# Antibody swaps against a Bacillota Se/S carrier protein-like domain

The target is a Se/S carrier protein-like domain-containing protein from Bacillota.

Target sequence: MTLYIKVGSITNAQRSQRSLRQKGYKSIIKKLENPSPQDGCGYMVVVNTYTEEPISILIKEGIQIRGVERK

Starting Fv, numbered sequentially along each chain: VH: EVQLLESGGGLVQPGGSLRLSCAASGFTFSYYFMAWVRQAPGKGLEWVSRIFPGGDDTHYADSVKGRFTISRDNSKNTLYLQMNSLRAEDTAVYYCAGYSILFYSSGGSSGGNALDHWGQGTLVTVSS VL: DIQMTQSPSSLSASVGDRVTITCRASQSISSYLAWYQQKPGKAPKLLIYKASNLHTGVPSRFSGSGSGTEFSLTISGLQPDDFATYYCQQNYGLPSTFGQGTKVEIK

In silico complex, binder last:
Amino acid sequence: MTLYIKVGSITNAQRSQRSLRQKGYKSIIKKLENPSPQDGCGYMVVVNTYTEEPISILIKEGIQIRGVERK
Amino acid sequence: EVQLLESGGGLVQPGGSLRLSCAASGFTFSYYFMAWVRQAPGKGLEWVSRIFPGGDDTHYADSVKGRFTISRDNSKNTLYLQMNSLRAEDTAVYYCAGYSILFYSSGGSSGGNALDHWGQGTLVTVSS
Amino acid sequence: DIQMTQSPSSLSASVGDRVTITCRASQSISSYLAWYQQKPGKAPKLLIYKASNLHTGVPSRFSGSGSGTEFSLTISGLQPDDFATYYCQQNYGLPSTFGQGTKVEIK
Repeated sequence: MTLYIKVGSITNAQRSQRSLRQKGYKSIIKKLENPSPQDGCGYMVVVNTYTEEPISILIKEGIQIRGVERK
Repeated sequence: EVQLLESGGGLVQPGGSLRLSCAASGFTFSYYFMAWVRQAPGKGLEWVSRIFPGGDDTHYADSVKGRFTISRDNSKNTLYLQMNSLRAEDTAVYYCAGYSILFYSSGGSSGGNALDHWGQGTLVTVSS
Repeated sequence: DIQMTQSPSSLSASVGDRVTITCRASQSISSYLAWYQQKPGKAPKLLIYKASNLHTGVPSRFSGSGSGTEFSLTISGLQPDDFATYYCQQNYGLPSTFGQGTKVEIK
């Protein structure tokens, strides 16, 4: 299972990646090709995980999550 | 069972203040964007404000900017709307509503910005 | 702000009829369009999200279509329970905005 966590800015994506790494989660940064106005700049953090724990980690860190797609 | 229960409505004079509360239960509140939507008597729906799950990003309709403040306390599963400098045109039923950050669709990305949880509303009357 | 215009403002129809309500956006909103049903004295209820997806528990006689600036909600085989006011909402831009509503009256 892969989480695509939309966080808007590259700054938020980098913060997210650092916070997830500190909790043992590997992630990569990707950008949406055609972000909507509500997506901001369209940056995402992509995490392979069985659980939704990465979402709660980022919420607790104050990351502005705009949406999460699960694939 | 999902439940949103608004409180704090009432009669207030122009220029006055009220604070609305919305108690949430039956779902993971911290995964939800929360919003206030209002409806003046006999009128349509008007989006008022929205707050991110973490509580740190907010947006307001132009009609309420500078006067209303949306906030949340995830430890209490409660959404708030602080309404200051109230005007007669703020008279409405105020609905608490929300949508999840979690989207899953076999066809692609989410369309989950749609408000799928609604409270029963609380009436605010601004009158002399 | 993105303006949403619904048509018609009201309509009367018989049980079993097919009715269509349209919603036009002042600019492209992709497919970020929801439809709600509201009965008198009650909160709105989500029917359709992202233009064409039925929300859980909504009868299959409801369907949504459209993208860009033009959208429709269709009720195939109108039932007495469908007497209500219907609203579209765009969730593409900030702020989000609603159409003015369409009242459906059952004869």

All structures and binding changes here are computer predictions, not laboratory measurements.

## Trial 1

What happens on swapping VH serine 30 to histidine and VL tyrosine 92 to arginine? Ser30 grazes the target's Ile59, while Tyr92 rests against its Ser36 and Pro37.

Result: Predicted affinity decreases, and the starting design remains the template, the best so far. The variant cannot be placed reliably, so its contacts are unknown.

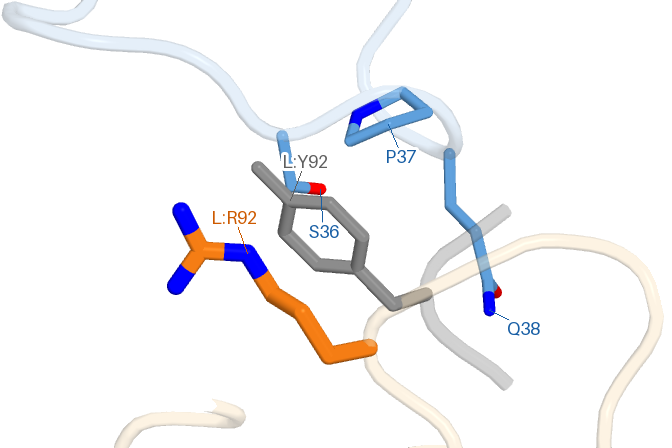
VL tyrosine 92 to arginine near target Ser36, Pro37 and Gln38, with the old side chain gray, the new orange and target residues blue. These views use one predicted model apiece and draw its polar contacts as dashes; the text follows the consensus of the predictions, so the two can differ.

## Trial 2

How about VH phenylalanine 33 to aspartate with VH isoleucine 101 to threonine? Phe33 lies against target Arg66. Ile101, in CDR-H3, contacts target Ile65 and Val68 and hydrogen-bonds to Val68, backbone to backbone.

Result: Predicted affinity falls sharply, with no dependable binding geometry. Both swaps replace hydrophobic surface with polar groups, and either could be responsible.

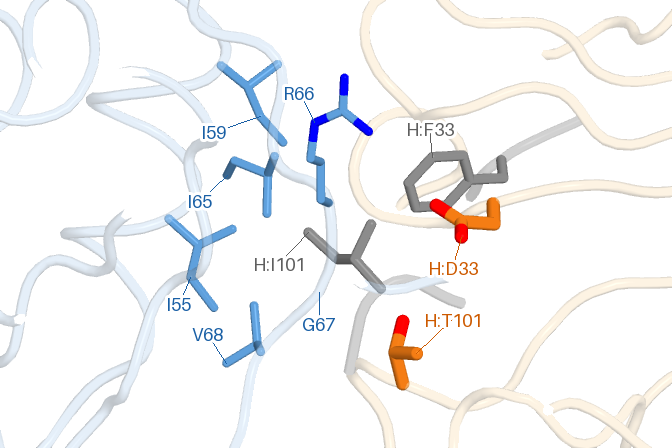
VH isoleucine 101 to threonine and phenylalanine 33 to aspartate, near target Ile65, Arg66 and Val68.

## Trial 3

What if VH phenylalanine 33 to aspartate comes with VL asparagine 91 to histidine? Besides Phe33's contact with target Arg66, this involves Asn91's backbone hydrogen bond to target Gln38.

Result: The variant is expected to be a far weaker binder, and its position is uncertain. Aspartate could in principle pair with Arg66, but neither combination suggests a benefit.

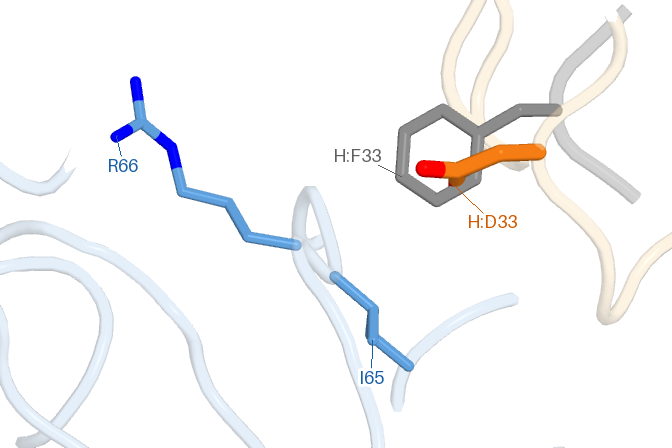
VH phenylalanine 33 to aspartate beside target Ile65 and Arg66.

## Trial 4

What follows from VH arginine 50 to aspartate plus VL tyrosine 92 to histidine? Arg50 brushes target Gln38, and Tyr92 covers target Ser36 and Pro37.

Result: The predicted loss is large, and no trustworthy complex emerges. The charge reversal, the smaller ring or both may be to blame.

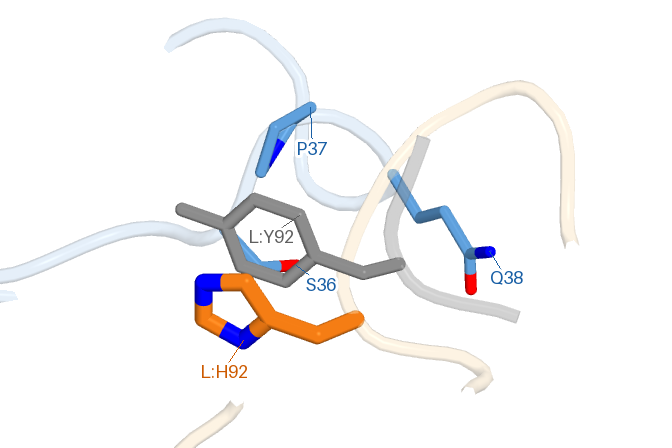
VL tyrosine 92 to histidine near target Ser36, Pro37 and Gln38.

## Trial 5

How do VH leucine 102 to glycine and VL tyrosine 92 to proline fare? Leu102 leans on target Val68, and Tyr92 on target Ser36 and Pro37.

Result: The pair is predicted to weaken binding greatly, leaving the docking unresolved. Both swaps remove packing surface and may also reshape their loops.

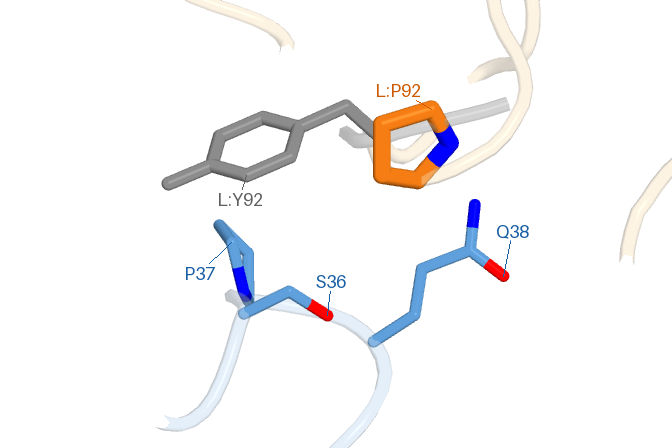
VL tyrosine 92 to proline, laid onto the earlier design's pose, with target Ser36, Pro37 and Gln38.

## Trial 6

What does VL proline 95 to arginine do? This CDR-L3 proline has no lasting contact with the target.

Result: Predicted affinity increases, and this becomes the template. Arg95 makes no stable contact either, but neighboring VL Leu94 now meets target Pro37. Removing proline's backbone constraint may let the loop settle closer.

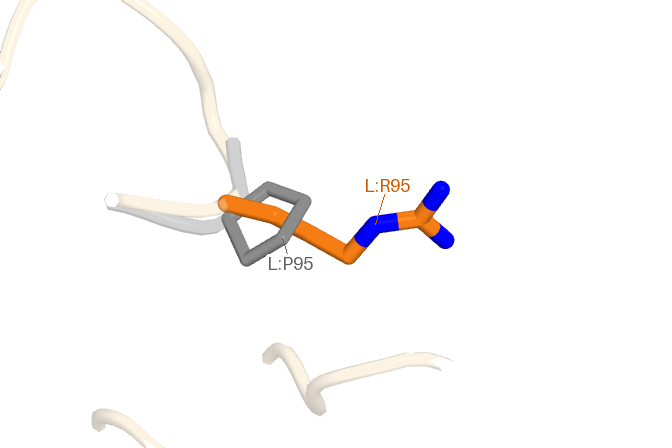
VL proline 95 to arginine, with no target residue near enough to draw.

## Trial 7

What about VH tyrosine 31 to arginine? The CDR-H1 ring sits on the target's helical Ile55 and Ile59.

Result: Predicted affinity is essentially unchanged, so the template stays. Arg31 still reaches Ile55 and adds a salt bridge to target Glu52 and a hydrogen bond to target Ser56. These may offset the loss of Ile59 packing and of VL Tyr32's contact with target Ser36.

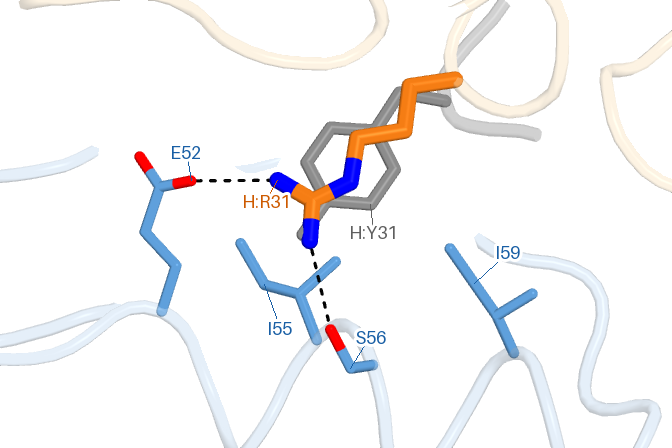
VH tyrosine 31 to arginine among target Glu52, Ile55, Ser56 and Ile59.

## Trial 8

What comes of VH arginine 50 to asparagine and VH isoleucine 101 to tryptophan? In this template Arg50 hydrogen-bonds to target Gln38, while Ile101 lies on target Ile65 and Val68.

Result: Predicted affinity falls steeply, and the arrangement is too uncertain to read. Asparagine may be too short, or tryptophan too bulky.

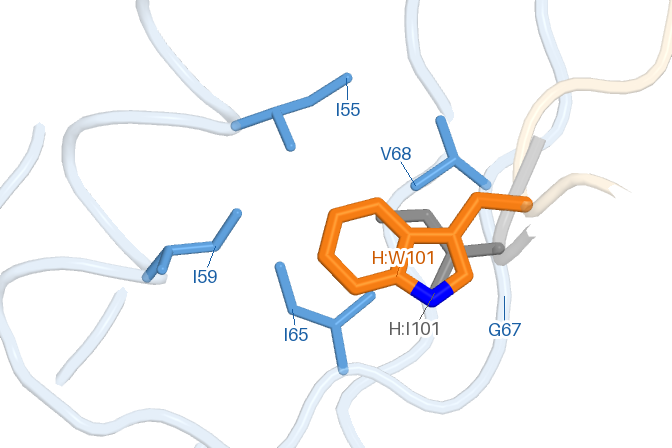
VH isoleucine 101 to tryptophan near target Ile55, Ile59, Ile65 and Val68.

## Trial 9

And VH isoleucine 101 to tyrosine alone? The isoleucine contacts target Ile65 and Val68 and bonds to Val68's backbone.

Result: A much weaker binder is expected. Tyr101 keeps the backbone bond and touches target Ile55, Ile59, Gly67 and Val68, but leaves Ile65. VH Leu102 gains contact with Ile55 as VH Tyr31 loses it. The ring reaches more of the target yet probably disturbs the surrounding fit.

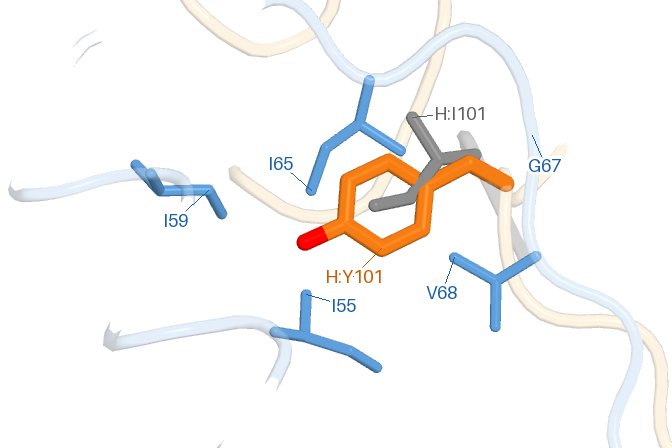
VH isoleucine 101 to tyrosine with target Ile55, Ile59, Ile65, Gly67 and Val68.

## Trial 10

What is the effect of VH phenylalanine 33 to asparagine with VH glycine 54 to alanine? Phe33 rests on target Arg66, and Gly54, in CDR-H2, skims target Gln64.

Result: A large predicted gain makes this the template. Asn33 has no persistent contact, while Ala54 packs against Gln64 and hydrogen-bonds to it through its backbone. VH Asp56 also bonds to Gln64, VH Phe103 reaches target Gly67, and VH Ile101 loses its packing against target Val68. CDR-H2 seems better seated, though neither swap can be credited alone.

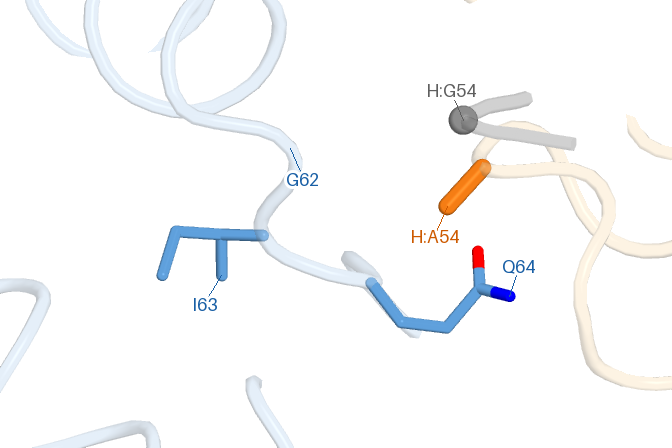
VH glycine 54 to alanine beside target Gly62, Ile63 and Gln64.

## Trial 11

What do VH proline 53 to valine and VH phenylalanine 103 to methionine bring? Pro53 lightly touches target Gln64 and Ile65. Phe103 lies along target Gly67, Val68 and Glu69, with a backbone bond to Val68.

Result: Predicted affinity rises, and both swaps join the template. Val53 makes a backbone hydrogen bond to Gln64. Met103 keeps the Val68 and Glu69 contacts, while VH Arg50 loses its bond to target Gln38. Valine's backbone NH, which proline lacks, may help, but the swaps are not tested separately.

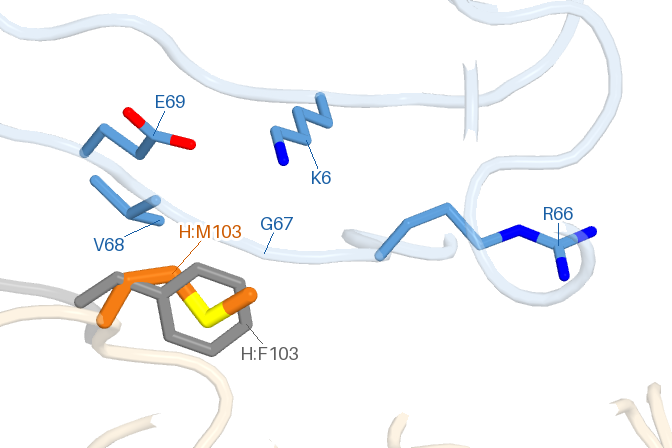
VH phenylalanine 103 to methionine along target Arg66, Gly67, Val68 and Glu69.

## Trial 12

How does the design respond to VH arginine 50 to glutamine and VH tyrosine 99 to glutamine? Arg50 now only brushes target Gln38, whereas Tyr99 hydrogen-bonds to it.

Result: The swaps are predicted to weaken binding. Both new side chains merely graze Gln38, which also loses hydrogen bonds from VH Asn113 and VL Asn91. This polar network seems to depend on precise geometry.

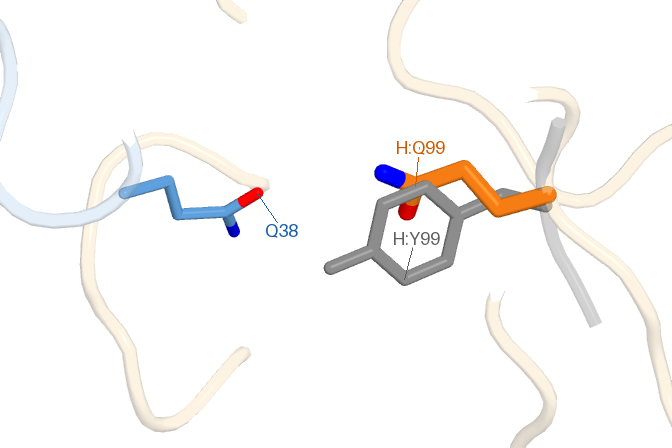
VH tyrosine 99 to glutamine beside target Gln38.

## Trial 13

What if VH serine 30 to arginine accompanies VH tyrosine 31 to leucine? Ser30 skims target Ile59, and Tyr31 covers target Ile55 and Ile59.

Result: Predicted affinity decreases. Arg30 makes only glancing contact with target Ser56 and Ile59, as does Leu31 with the isoleucines. Looser packing on the helix may outweigh VL Tyr32's regained contact with target Ser36.

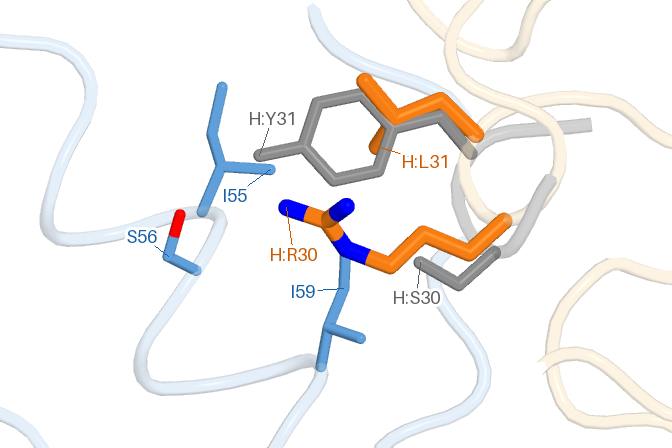
VH tyrosine 31 to leucine and serine 30 to arginine, near target Ile55, Ser56 and Ile59.

## Trial 14

What about VH tyrosine 31 to threonine by itself? This again replaces the ring on target Ile55 and Ile59.

Result: The variant is expected to be a weaker binder. Thr31 scarcely reaches Ile59, although VL Tyr32 again meets target Ser36. Alongside the arginine and leucine variants, this suggests that position 31 needs length.

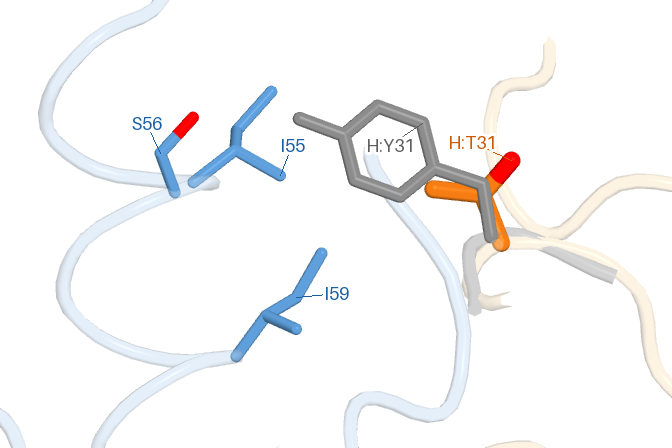
VH tyrosine 31 to threonine near target Ile55, Ser56 and Ile59.

## Trial 15

What does VH tyrosine 99 to arginine change? Tyr99 hydrogen-bonds to target Gln38.

Result: Predicted affinity falls. Arg99 retains a bond to Gln38, and VH Ser106 gains one to target Glu52, but VH Asn113 loses its bond to Gln38. A hydrogen bond alone seems insufficient, so tyrosine's shape may matter too.

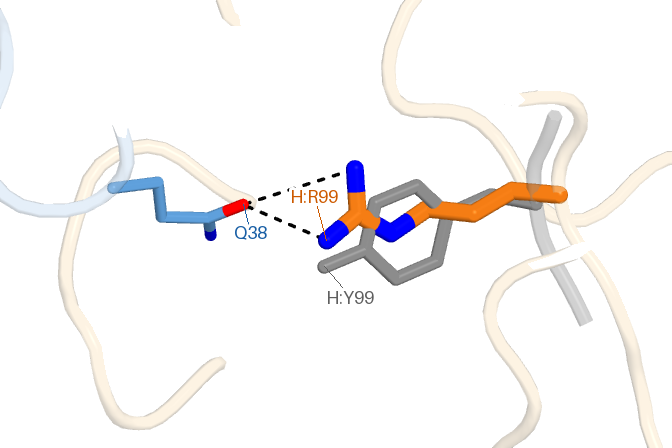
VH tyrosine 99 to arginine beside target Gln38.

## Trial 16

How do VH tyrosine 99 to phenylalanine and VL leucine 94 to isoleucine play out? Tyr99 bonds to target Gln38, while Leu94 contacts target Pro37 and Gln38.

Result: The predicted loss is large. Phe99, lacking the hydroxyl, only grazes Gln38, and Ile94 keeps just Pro37. Gln38 also loses VH Phe52's packing and a bond from VL Asn91, though VH Met103 gains target Gly67. Either conservative swap could be unsettling the Gln38 site.

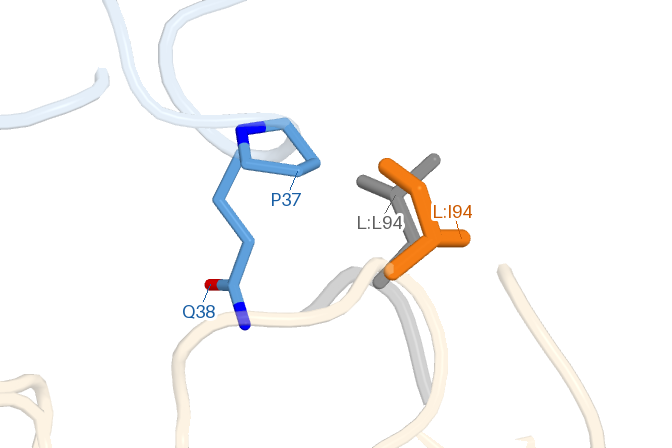
VL leucine 94 to isoleucine beside target Pro37 and Gln38.

## Trial 17

What happens with VH isoleucine 101 to leucine? Ile101 sits against target Ile65 and bonds to target Val68's backbone.

Result: Predicted affinity decreases. Leu101 keeps both interactions and adds packing against Val68, so the contacts do not explain the loss.

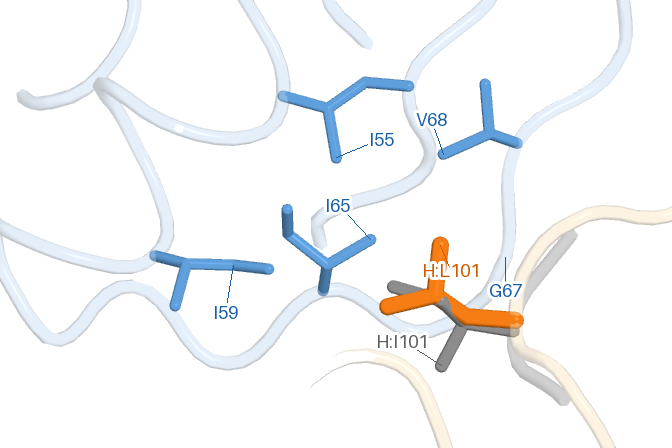
VH isoleucine 101 to leucine near target Ile65, Gly67 and Val68.

## What the target wants from a binder

The best design is the template from trial 11, with a confidently modelled interface and far higher predicted affinity than the start. It carries VL Arg95 and VH Asn33, Val53, Ala54 and Met103.

Final Fv: VH: EVQLLESGGGLVQPGGSLRLSCAASGFTFSYYNMAWVRQAPGKGLEWVSRIFVAGDDTHYADSVKGRFTISRDNSKNTLYLQMNSLRAEDTAVYYCAGYSILMYSSGGSSGGNALDHWGQGTLVTVSS VL: DIQMTQSPSSLSASVGDRVTITCRASQSISSYLAWYQQKPGKAPKLLIYKASNLHTGVPSRFSGSGSGTEFSLTISGLQPDDFATYYCQQNYGLRSTFGQGTKVEIK

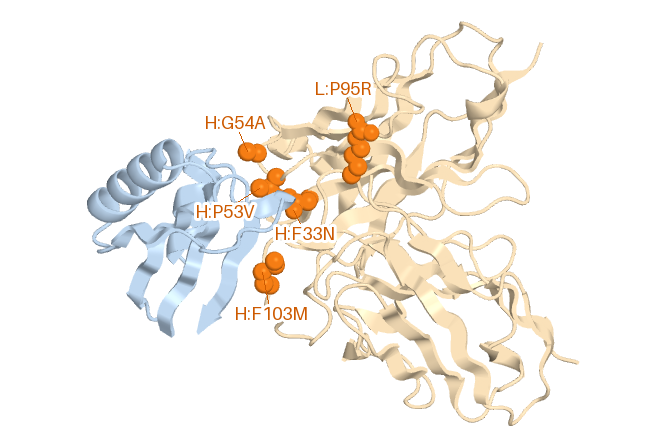
The final complex, with the target pale blue, the binder pale orange and side chains that differ from the start as orange spheres.

The predictions favor enclosing target Gln38 with hydrogen-bonding partners: VH Tyr99 and Asn113, VL Asn91 and the VL Gly93 backbone. Nearby, they favor VL Tyr92 and Leu94 covering target Pro37, with arginine over proline at VL 95.

Along the target's strand, the favored design bonds the backbones of VH Ile101 and Met103 to Val68, with hydrophobic VH Leu102 alongside. VH Tyr104 also reaches target Glu52 and Arg70, though it is never varied. In CDR-H2, Val53, Ala54 and Asp56 hydrogen-bond to target Gln64, and Asp57 forms a salt bridge with target Arg66. The target's Ile55 and Ile59 suit a long side chain at VH 31, with tyrosine and arginine about equal.

The predictions disfavor shortening VH 31 or replacing VH Tyr99 or Ile101, even with close relatives. Aspartate at VH 33 and replacements of VH Arg50 or VL Tyr92 also merit caution, though they appear only in paired swaps.